Client: The target is Peptidase C39 domain-containing protein: MWIKYNANPVANRVEDCAIRAVAVALDISWEYAFDLIAKNAKEMGNVMHSNAVFGSVLRQHGFKRFIVPNSCPDCYSLIDFCMDNPEGVYVVGLDSHVVAVIDGNYIDTWDSGNEIPIYYWKEIENGI

The starting nanobody is: QVQLQESGGGLVQAGGSLRLSCAASGRLFAYLIAGWYRQAPGKEREFVATINVEGNTKYADSVKGRFTISRDNAKNTVYLQMNSLKPEDTAVYYCAAGPTYTGDYISTEPSEYDYWGQGTQVTVSS

Co-folded model of the target and the binder:
Amino acid sequence: MWIKYNANPVANRVEDCAIRAVAVALDISWEYAFDLIAKNAKEMGNVMHSNAVFGSVLRQHGFKRFIVPNSCPDCYSLIDFCMDNPEGVYVVGLDSHVVAVIDGNYIDTWDSGNEIPIYYWKEIENGI
Amino acid sequence: QVQLQESGGGLVQAGGSLRLSCAASGRLFAYLIAGWYRQAPGKEREFVATINVEGNTKYADSVKGRFTISRDNAKNTVYLQMNSLKPEDTAVYYCAAGPTYTGDYISTEPSEYDYWGQGTQVTVSS
Repeated sequence: MWIKYNANPVANRVEDCAIRAVAVALDISWEYAFDLIAKNAKEMGNVMHSNAVFGSVLRQHGFKRFIVPNSCPDCYSLIDFCMDNPEGVYVVGLDSHVVAVIDGNYIDTWDSGNEIPIYYWKEIENGI
Repeated sequence: QVQLQESGGGLVQAGGSLRLSCAASGRLFAYLIAGWYRQAPGKEREFVATINVEGNTKYADSVKGRFTISRDNAKNTVYLQMNSLKPEDTAVYYCAAGPTYTGDYISTEPSEYDYWGQGTQVTVSS
């Protein structure tokens, strides 16, 4: 299910999807997510929106990355992902976009439900 | 998955006050709109108040100026402060939560709410 939400306190429409997704997935402010990603960007010598950079923040916070194989032309959508994953916290990589998923709901500023996942990060709970 | 539990109901004299609480479980609650509905015997469930994730509120005309909805996401709790209570406020009060379907719309429709509590009885004596 789509839940419309913009973690960015300025509420503008900018290319901050990685910061928004990390903020929601880690249950932290947009500003603190920005600081975490910026710190790792500087240490890695890379840009903040790099998959390696914001992914390193997720890895430091107990997430593990998985690849989603190409499912087209019978495309496996973000809605399909959410229906298959009704519990847990994820950050899902789409074509040129990243979105947080909580308990089968994608939390985004627009309805990205028809987008196609190419990878995801899953929050790993104790004993699983 | 979100589970909701109401508390704070009871018997109160007309003109009195009560504060209802709705304790929620689950991380998703912080991203949901929350609301209060009530149902008196022999009547349909009616909208009382709603609050979105940004804190914007909407009230039924019958309770404006007397009831205040608020939320504390750190405690995963929604409150309904009920002042100047009248006998017609007697009902079972239900907490509800659901997704912000379009973000800017504050829905009052019960069908927009996916999660419901068991209800708490409020009785206002004359």

Consultant: All structures and outcomes here are model predictions, untested by experiment.

Client: Numbering each chain sequentially, suppose the binder takes Tyr31 to Phe, Val53 to Ile and Gly103 to Lys. What happens to binding?

Consultant: It is predicted to weaken. In the starting design, our template, Tyr31 in CDR1 nestles against target Tyr5, Val24, Ile102 and Ile107, while Val53 in CDR2 meets the same Tyr5. The mutant has no reliable placement, so no single replacement can be blamed.

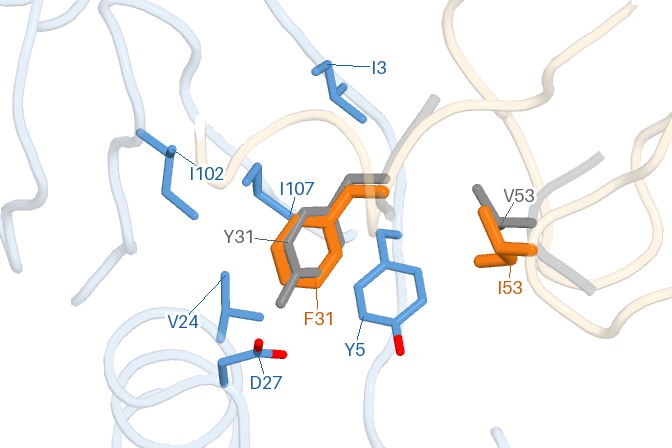
Tyr31 to Phe and Val53 to Ile near target Tyr5, Val24 and Ile107, with old side chains gray, new ones orange and target residues blue. These views use one predicted model apiece and draw its polar contacts as dashes; the discussion ignores those that don't recur across predictions.

Client: Are Glu54 to Lys, Thr102 to Asn and Glu109 to Asp likely to make the binder stickier?

Consultant: No, likely less sticky, with an uncertain pose. Binder Thr102 in CDR3 only grazes target Lys4, and the other two make no lasting contact, so the contacts leave this predicted loss unexplained.

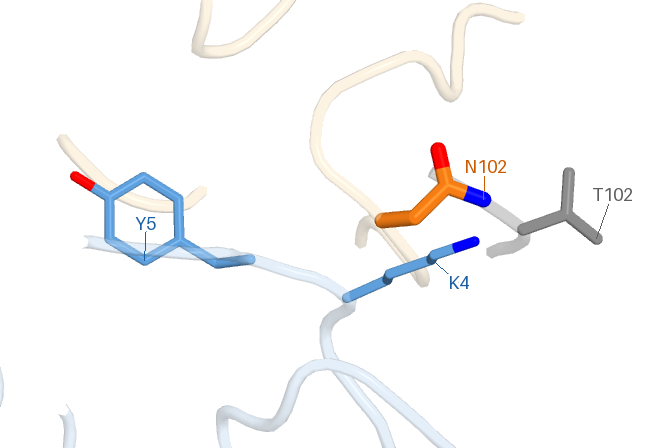
Thr102 to Asn, overlaid on the template's pose, near target Lys4 and Tyr5.

Client: Do Arg27 to Lys, Thr102 to Ile and Asp104 to Ser make it a weaker binder?

Consultant: Yes, predicted weaker. Arg27 in CDR1 hydrogen-bonds to the backbone of target Ala25 and forms a salt bridge with target Glu123. Lysine keeps the charge but lacks arginine's broad hydrogen-bonding head. That may matter, though the mutant cannot be placed reliably.

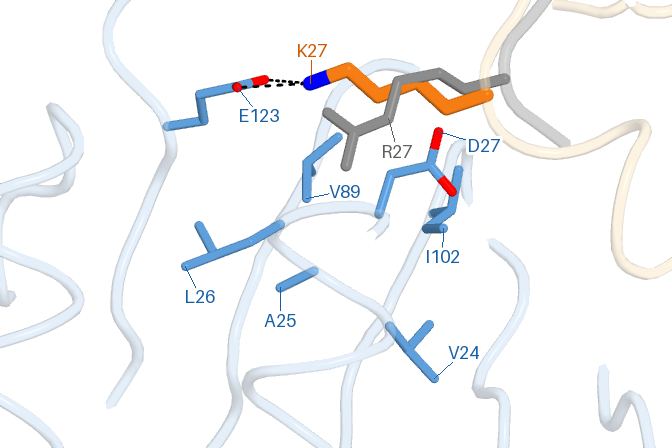
Arg27 to Lys near target Ala25 and Glu123.

Client: Determine whether binding rises after Ala30 to Gln, Asn56 to Arg and Asp114 to Asn.

Consultant: Yes, it is predicted to rise, and this becomes the template. Gln30 in CDR1 gains a hydrogen bond to target Asp27, which alanine's side chain cannot make. Binder Arg56 has no stable partner, and Asn114 brushes target Met1. The new bond may help, but is not tested alone. Meanwhile, binder Val53 leaves target Tyr5, and binder Thr100 loses its backbone hydrogen bond with target Lys4.

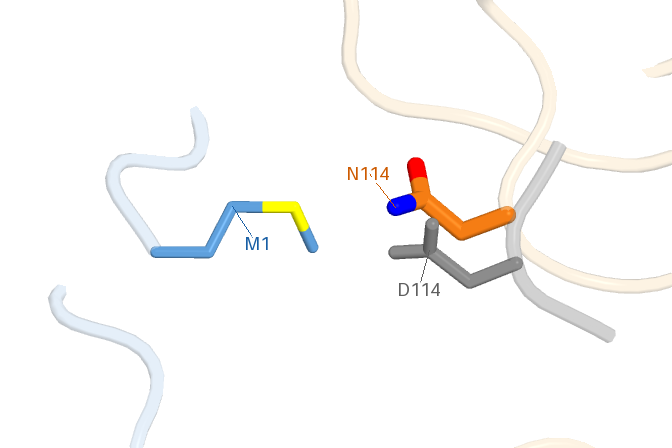
Asp114 to Asn beside target Met1.

Client: Any binding benefit from Arg27 to Tyr, Gln30 to Asn and Thr102 to Tyr?

Consultant: None, a large predicted liability, with no dependable pose. Template Arg27 now hydrogen-bonds to the backbone of target Val24 and Ala25 and rests against target Asp27. Tyrosine probably cannot reproduce those bonds, and the shorter Asn30 may fall short of that aspartate.

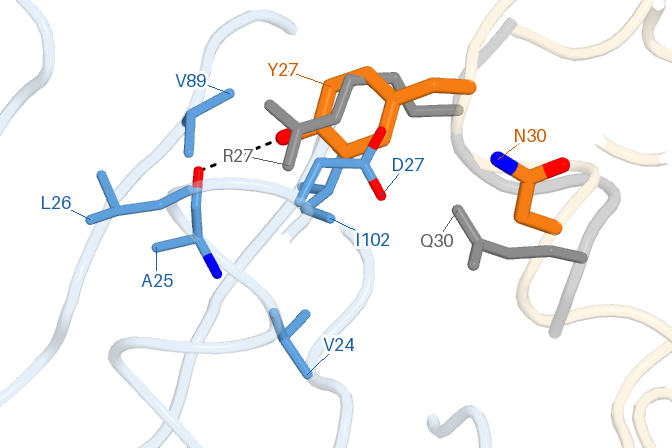
Arg27 to Tyr and Gln30 to Asn near target Val24, Ala25 and Asp27.

Client: Suppose Arg27 to Pro, Tyr31 to Trp and Thr102 to Ala go in. What happens?

Consultant: Binding is expected to weaken greatly, and the pose is unresolved. Proline cannot donate Arg27's hydrogen bonds, and tryptophan may be too bulky for Tyr31's place among target Tyr5, Val24 and Ile107.

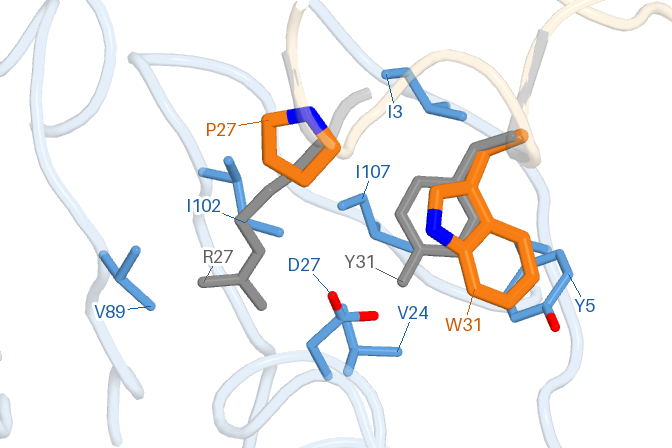
Tyr31 to Trp and Arg27 to Pro, overlaid on the template's pose, near target Tyr5, Val24 and Ile107.

Client: Are Arg27 to His, Tyr31 to Phe and Thr100 to Val likely to make it stickier?

Consultant: No, it is predicted to be far less sticky. Histidine lacks arginine's reach toward the target backbone, and phenylalanine drops tyrosine's hydroxyl, while binder Thr100 only skims target Lys4. Without a trustworthy pose, the CDR1 replacements are only suspects.

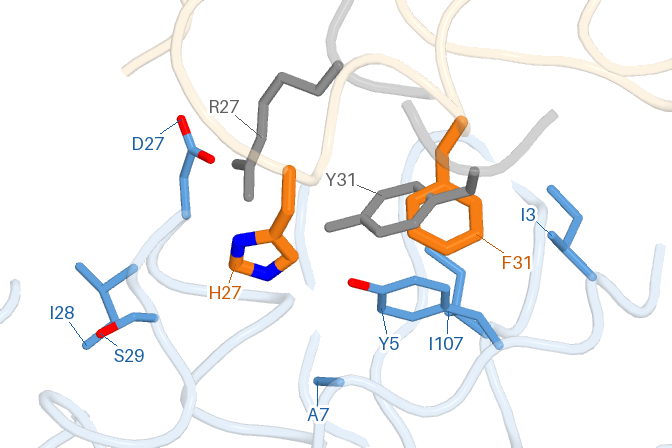
Tyr31 to Phe and Arg27 to His near target Tyr5, Asp27 and Ile107.

Client: Do Arg27 to Tyr, Tyr31 to Ile and Thr102 to Ser weaken the binder?

Consultant: Yes, it is predicted far weaker, with no settled placement. Arg27's backbone bonds are again at risk, and branched isoleucine may fit poorly where a flat ring meets target Tyr5 and Val24.

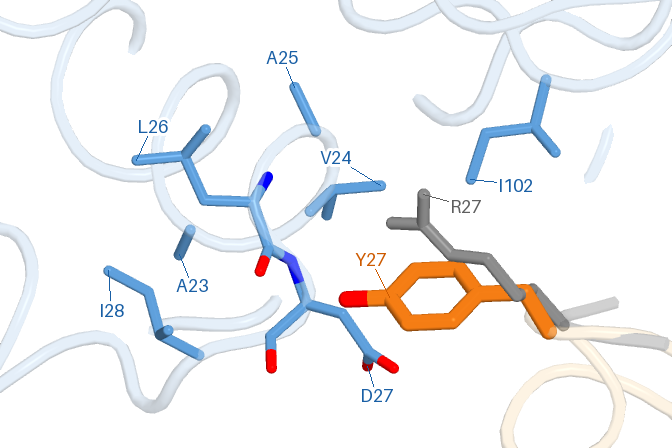
Arg27 to Tyr, overlaid on the template's pose, near target Val24, Ala25 and Asp27.

Client: Determine whether binding rises after Tyr31 to Val, Leu32 to Trp and Thr102 to Glu.

Consultant: No, predicted binding falls sharply. Leu32 in CDR1 lies against target Ile3. Enlarging it while shrinking its neighbor Tyr31 could spoil the hydrophobic fit, though the mutant's pose is too uncertain to tell.

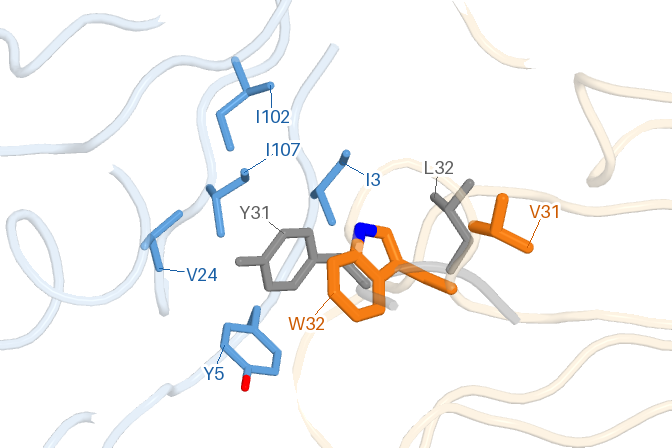
Tyr31 to Val and Leu32 to Trp, overlaid on the template's pose, near target Ile3 and Tyr5.

Client: Any benefit from Arg27 to Gln, Leu28 to Asp and Tyr31 to His?

Consultant: None, a heavy predicted loss without a credible pose. Leu28 in CDR1 sits against target Ile102 and Asn105, where burying aspartate's charge is probably costly. The other replacements also alter contact residues, so the blame may be shared.

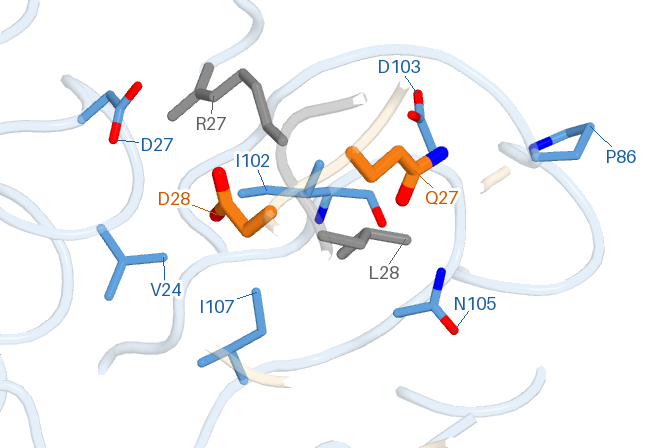
Arg27 to Gln and Leu28 to Asp, overlaid on the template's pose, near target Ile102 and Asn105.

Client: Suppose the binder takes Arg27 to Glu, Gln30 to Val and Tyr31 to Ala. What follows?

Consultant: Predicted binding drops steeply, with no clear placement. Glutamate may repel target Asp27, valine cannot keep Gln30's hydrogen bond to it, and alanine gives up most of Tyr31's packing surface.

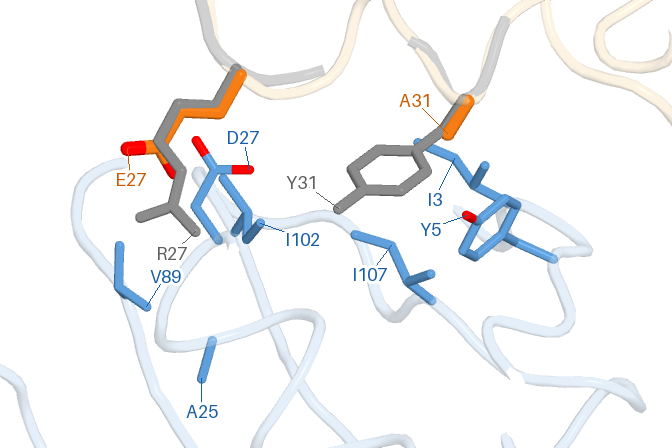
Arg27 to Glu and Tyr31 to Ala, overlaid on the template's pose, near target Tyr5 and Asp27.

Client: Is Tyr105 to Glu likely to make the binder stickier?

Consultant: Yes, predicted stickier, and the replacement joins the template. Neither side chain at this CDR3 position holds a target contact. Elsewhere, binder Arg27 gains packing against target Ile102, and binder Pro99 against target Ile3, suggesting an indirect effect.

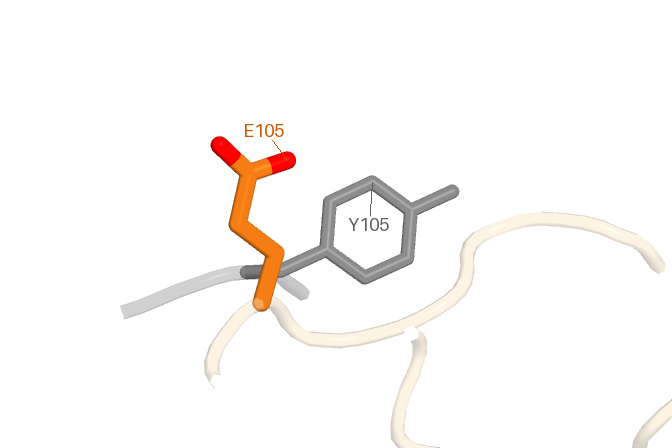
Tyr105 to Glu, with no target residue near enough to draw.

Client: Do Tyr31 to Lys, Pro99 to Leu and Asp104 to Trp make it a weaker binder?

Consultant: Yes, far weaker in the prediction, and hard to place. Lysine brings charge to Tyr31's largely hydrophobic site. Pro99 touches target Met1 and Ile3, and losing its rigid ring may loosen CDR3. Binder Asp104 has no regular contact to lose.

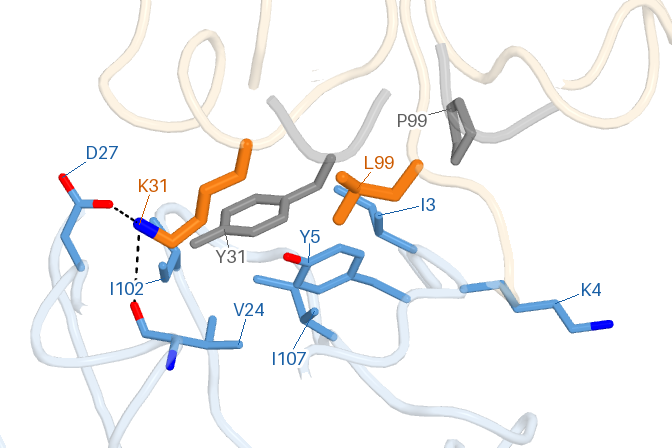
Tyr31 to Lys and Pro99 to Leu near target Ile3, Tyr5 and Val24.

Client: Determine whether binding rises after Ala34 to Leu, Thr100 to Asp and Gly103 to Asp.

Consultant: Yes, predicted binding rises, and all three enter the template. None of the old residues holds a contact. Now Asp103 in CDR3 forms a salt bridge with target Lys4, which binder Asp100 lightly touches, while Leu34 has no steady partner. Charge pairing plausibly helps, though it is not isolated. Binder Leu28 and Tyr115 also gain packing against target Ile3 and Met1 respectively, while binder Gln1 loses a hydrogen bond to the target's own Asp103, and Pro99 leaves target Ile3.

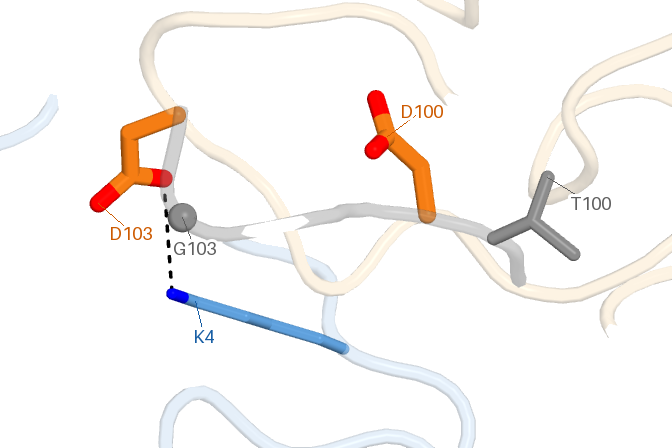
Thr100 to Asp and Gly103 to Asp near target Lys4, with the old binder overlaid on the new pose.

Client: Any benefit from Arg27 to Lys, Leu28 to Glu and Asn114 to Ser?

Consultant: None, a major predicted liability, with the pose in doubt. Glutamate probably suits Leu28's site among target Ile3, Ile102 and Asn105 poorly. Arg27's bonds to the target backbone and Asn114's packing against target Met1 may suffer too.

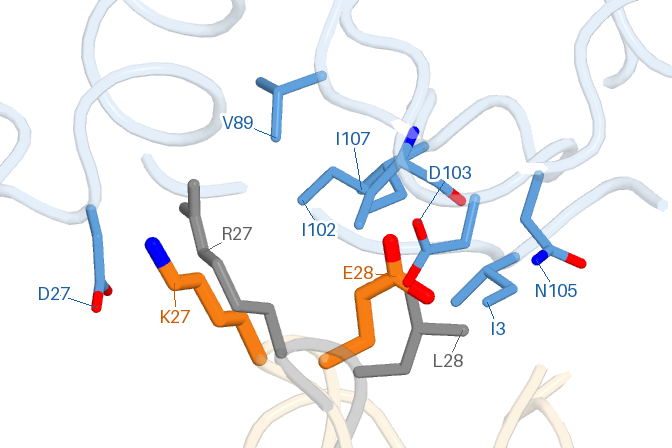
Arg27 to Lys and Leu28 to Glu, overlaid on the template's pose, near target Ile3, Ile102 and Asn105.

Client: Suppose Ile33 to Leu, Val53 to Thr and Ile106 to Pro go in. What happens to binding?

Consultant: It is expected to improve, making this the template. Thr53 rests against target Tyr5, as the similarly shaped valine does by this stage. Binder positions 33 in CDR1 and 106 in CDR3 have no persistent contact before or after, so the contacts do not explain the gain.

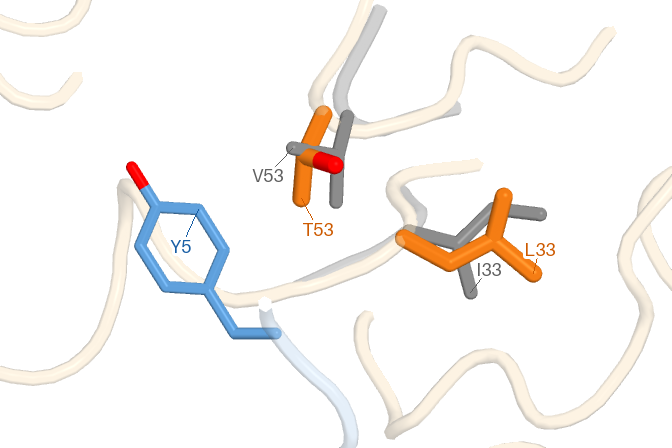
Val53 to Thr and Ile33 to Leu, with target Tyr5.

Client: Are Arg27 to Lys, Tyr101 to Arg and Asp103 to Leu likely to make the binder stickier?

Consultant: No, it is expected to be far less sticky. Template Arg27 now lies against target Val89 and Ile102 and forms salt bridges with target Asp103 and Glu125. Lysine keeps only Val89 and pairs with target Glu123 instead. In CDR3, Arg101 keeps Tyr101's packing and hydrogen bond with target Trp2 but loses target Lys4, and Leu103 trades the Lys4 salt bridge for packing. Binder Leu32 also leaves target Ile3. Poorer charge pairing is a plausible cause.

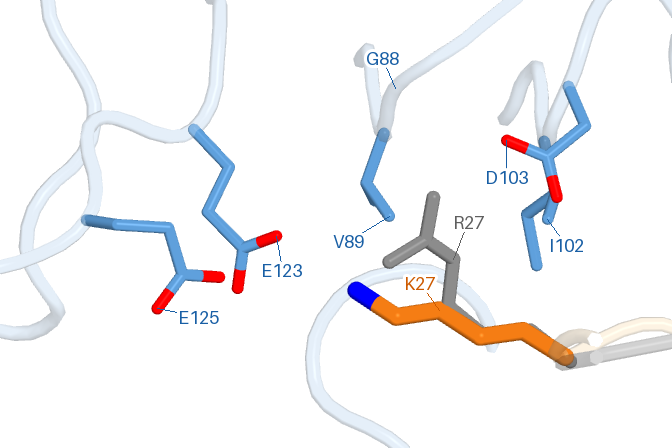
Arg27 to Lys near target Val89, Asp103, Glu123 and Glu125.

Client: Which design is best overall?

Consultant: The current template: QVQLQESGGGLVQAGGSLRLSCAASGRLFQYLLLGWYRQAPGKEREFVATINTEGRTKYADSVKGRFTISRDNAKNTVYLQMNSLKPEDTAVYYCAAGPDYTDDEPSTEPSEYNYWGQGTQVTVSS

It carries Ala30 to Gln, Ile33 to Leu, Ala34 to Leu, Val53 to Thr, Asn56 to Arg, Thr100 to Asp, Gly103 to Asp, Tyr105 to Glu, Ile106 to Pro and Asp114 to Asn. It is predicted to bind far better than the start, with moderate confidence in its interface.

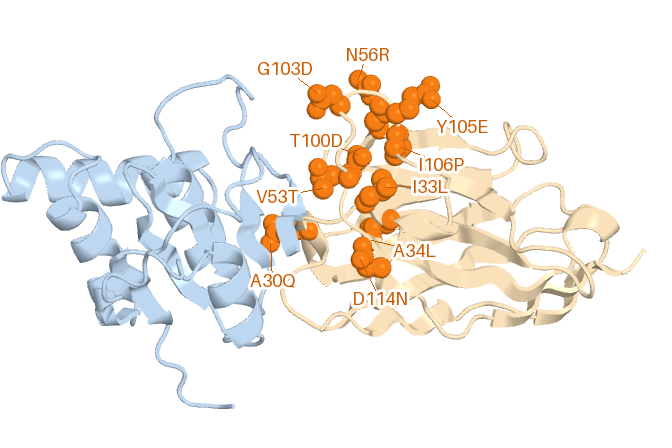
The final complex, with the target pale blue, the binder pale orange and side chains differing from the start as orange spheres.

Client: What does this target want from a binder?

Consultant: The predictions favor a hydrophobic CDR1 face of Leu28, Tyr31 and Leu32 against target Ile3, Tyr5, Val24, Ile102 and Ile107. Beside it, they favor binder Arg27 reaching the target's acidic residues, and a hydrogen-bond donor like Gln30 facing target Asp27. In CDR3, they favor an acid at 103 for target Lys4, aromatic Tyr101 along target Trp2 and Lys4, and Pro99, Asn114 and Tyr115 around target Met1.

They disfavor acids at binder position 28 and replacing Arg27 or Tyr31, even conservatively. Every mutant altering binder Thr102 also loses, despite its marginal contact. All those replacements come in groups, so their individual costs remain inferences.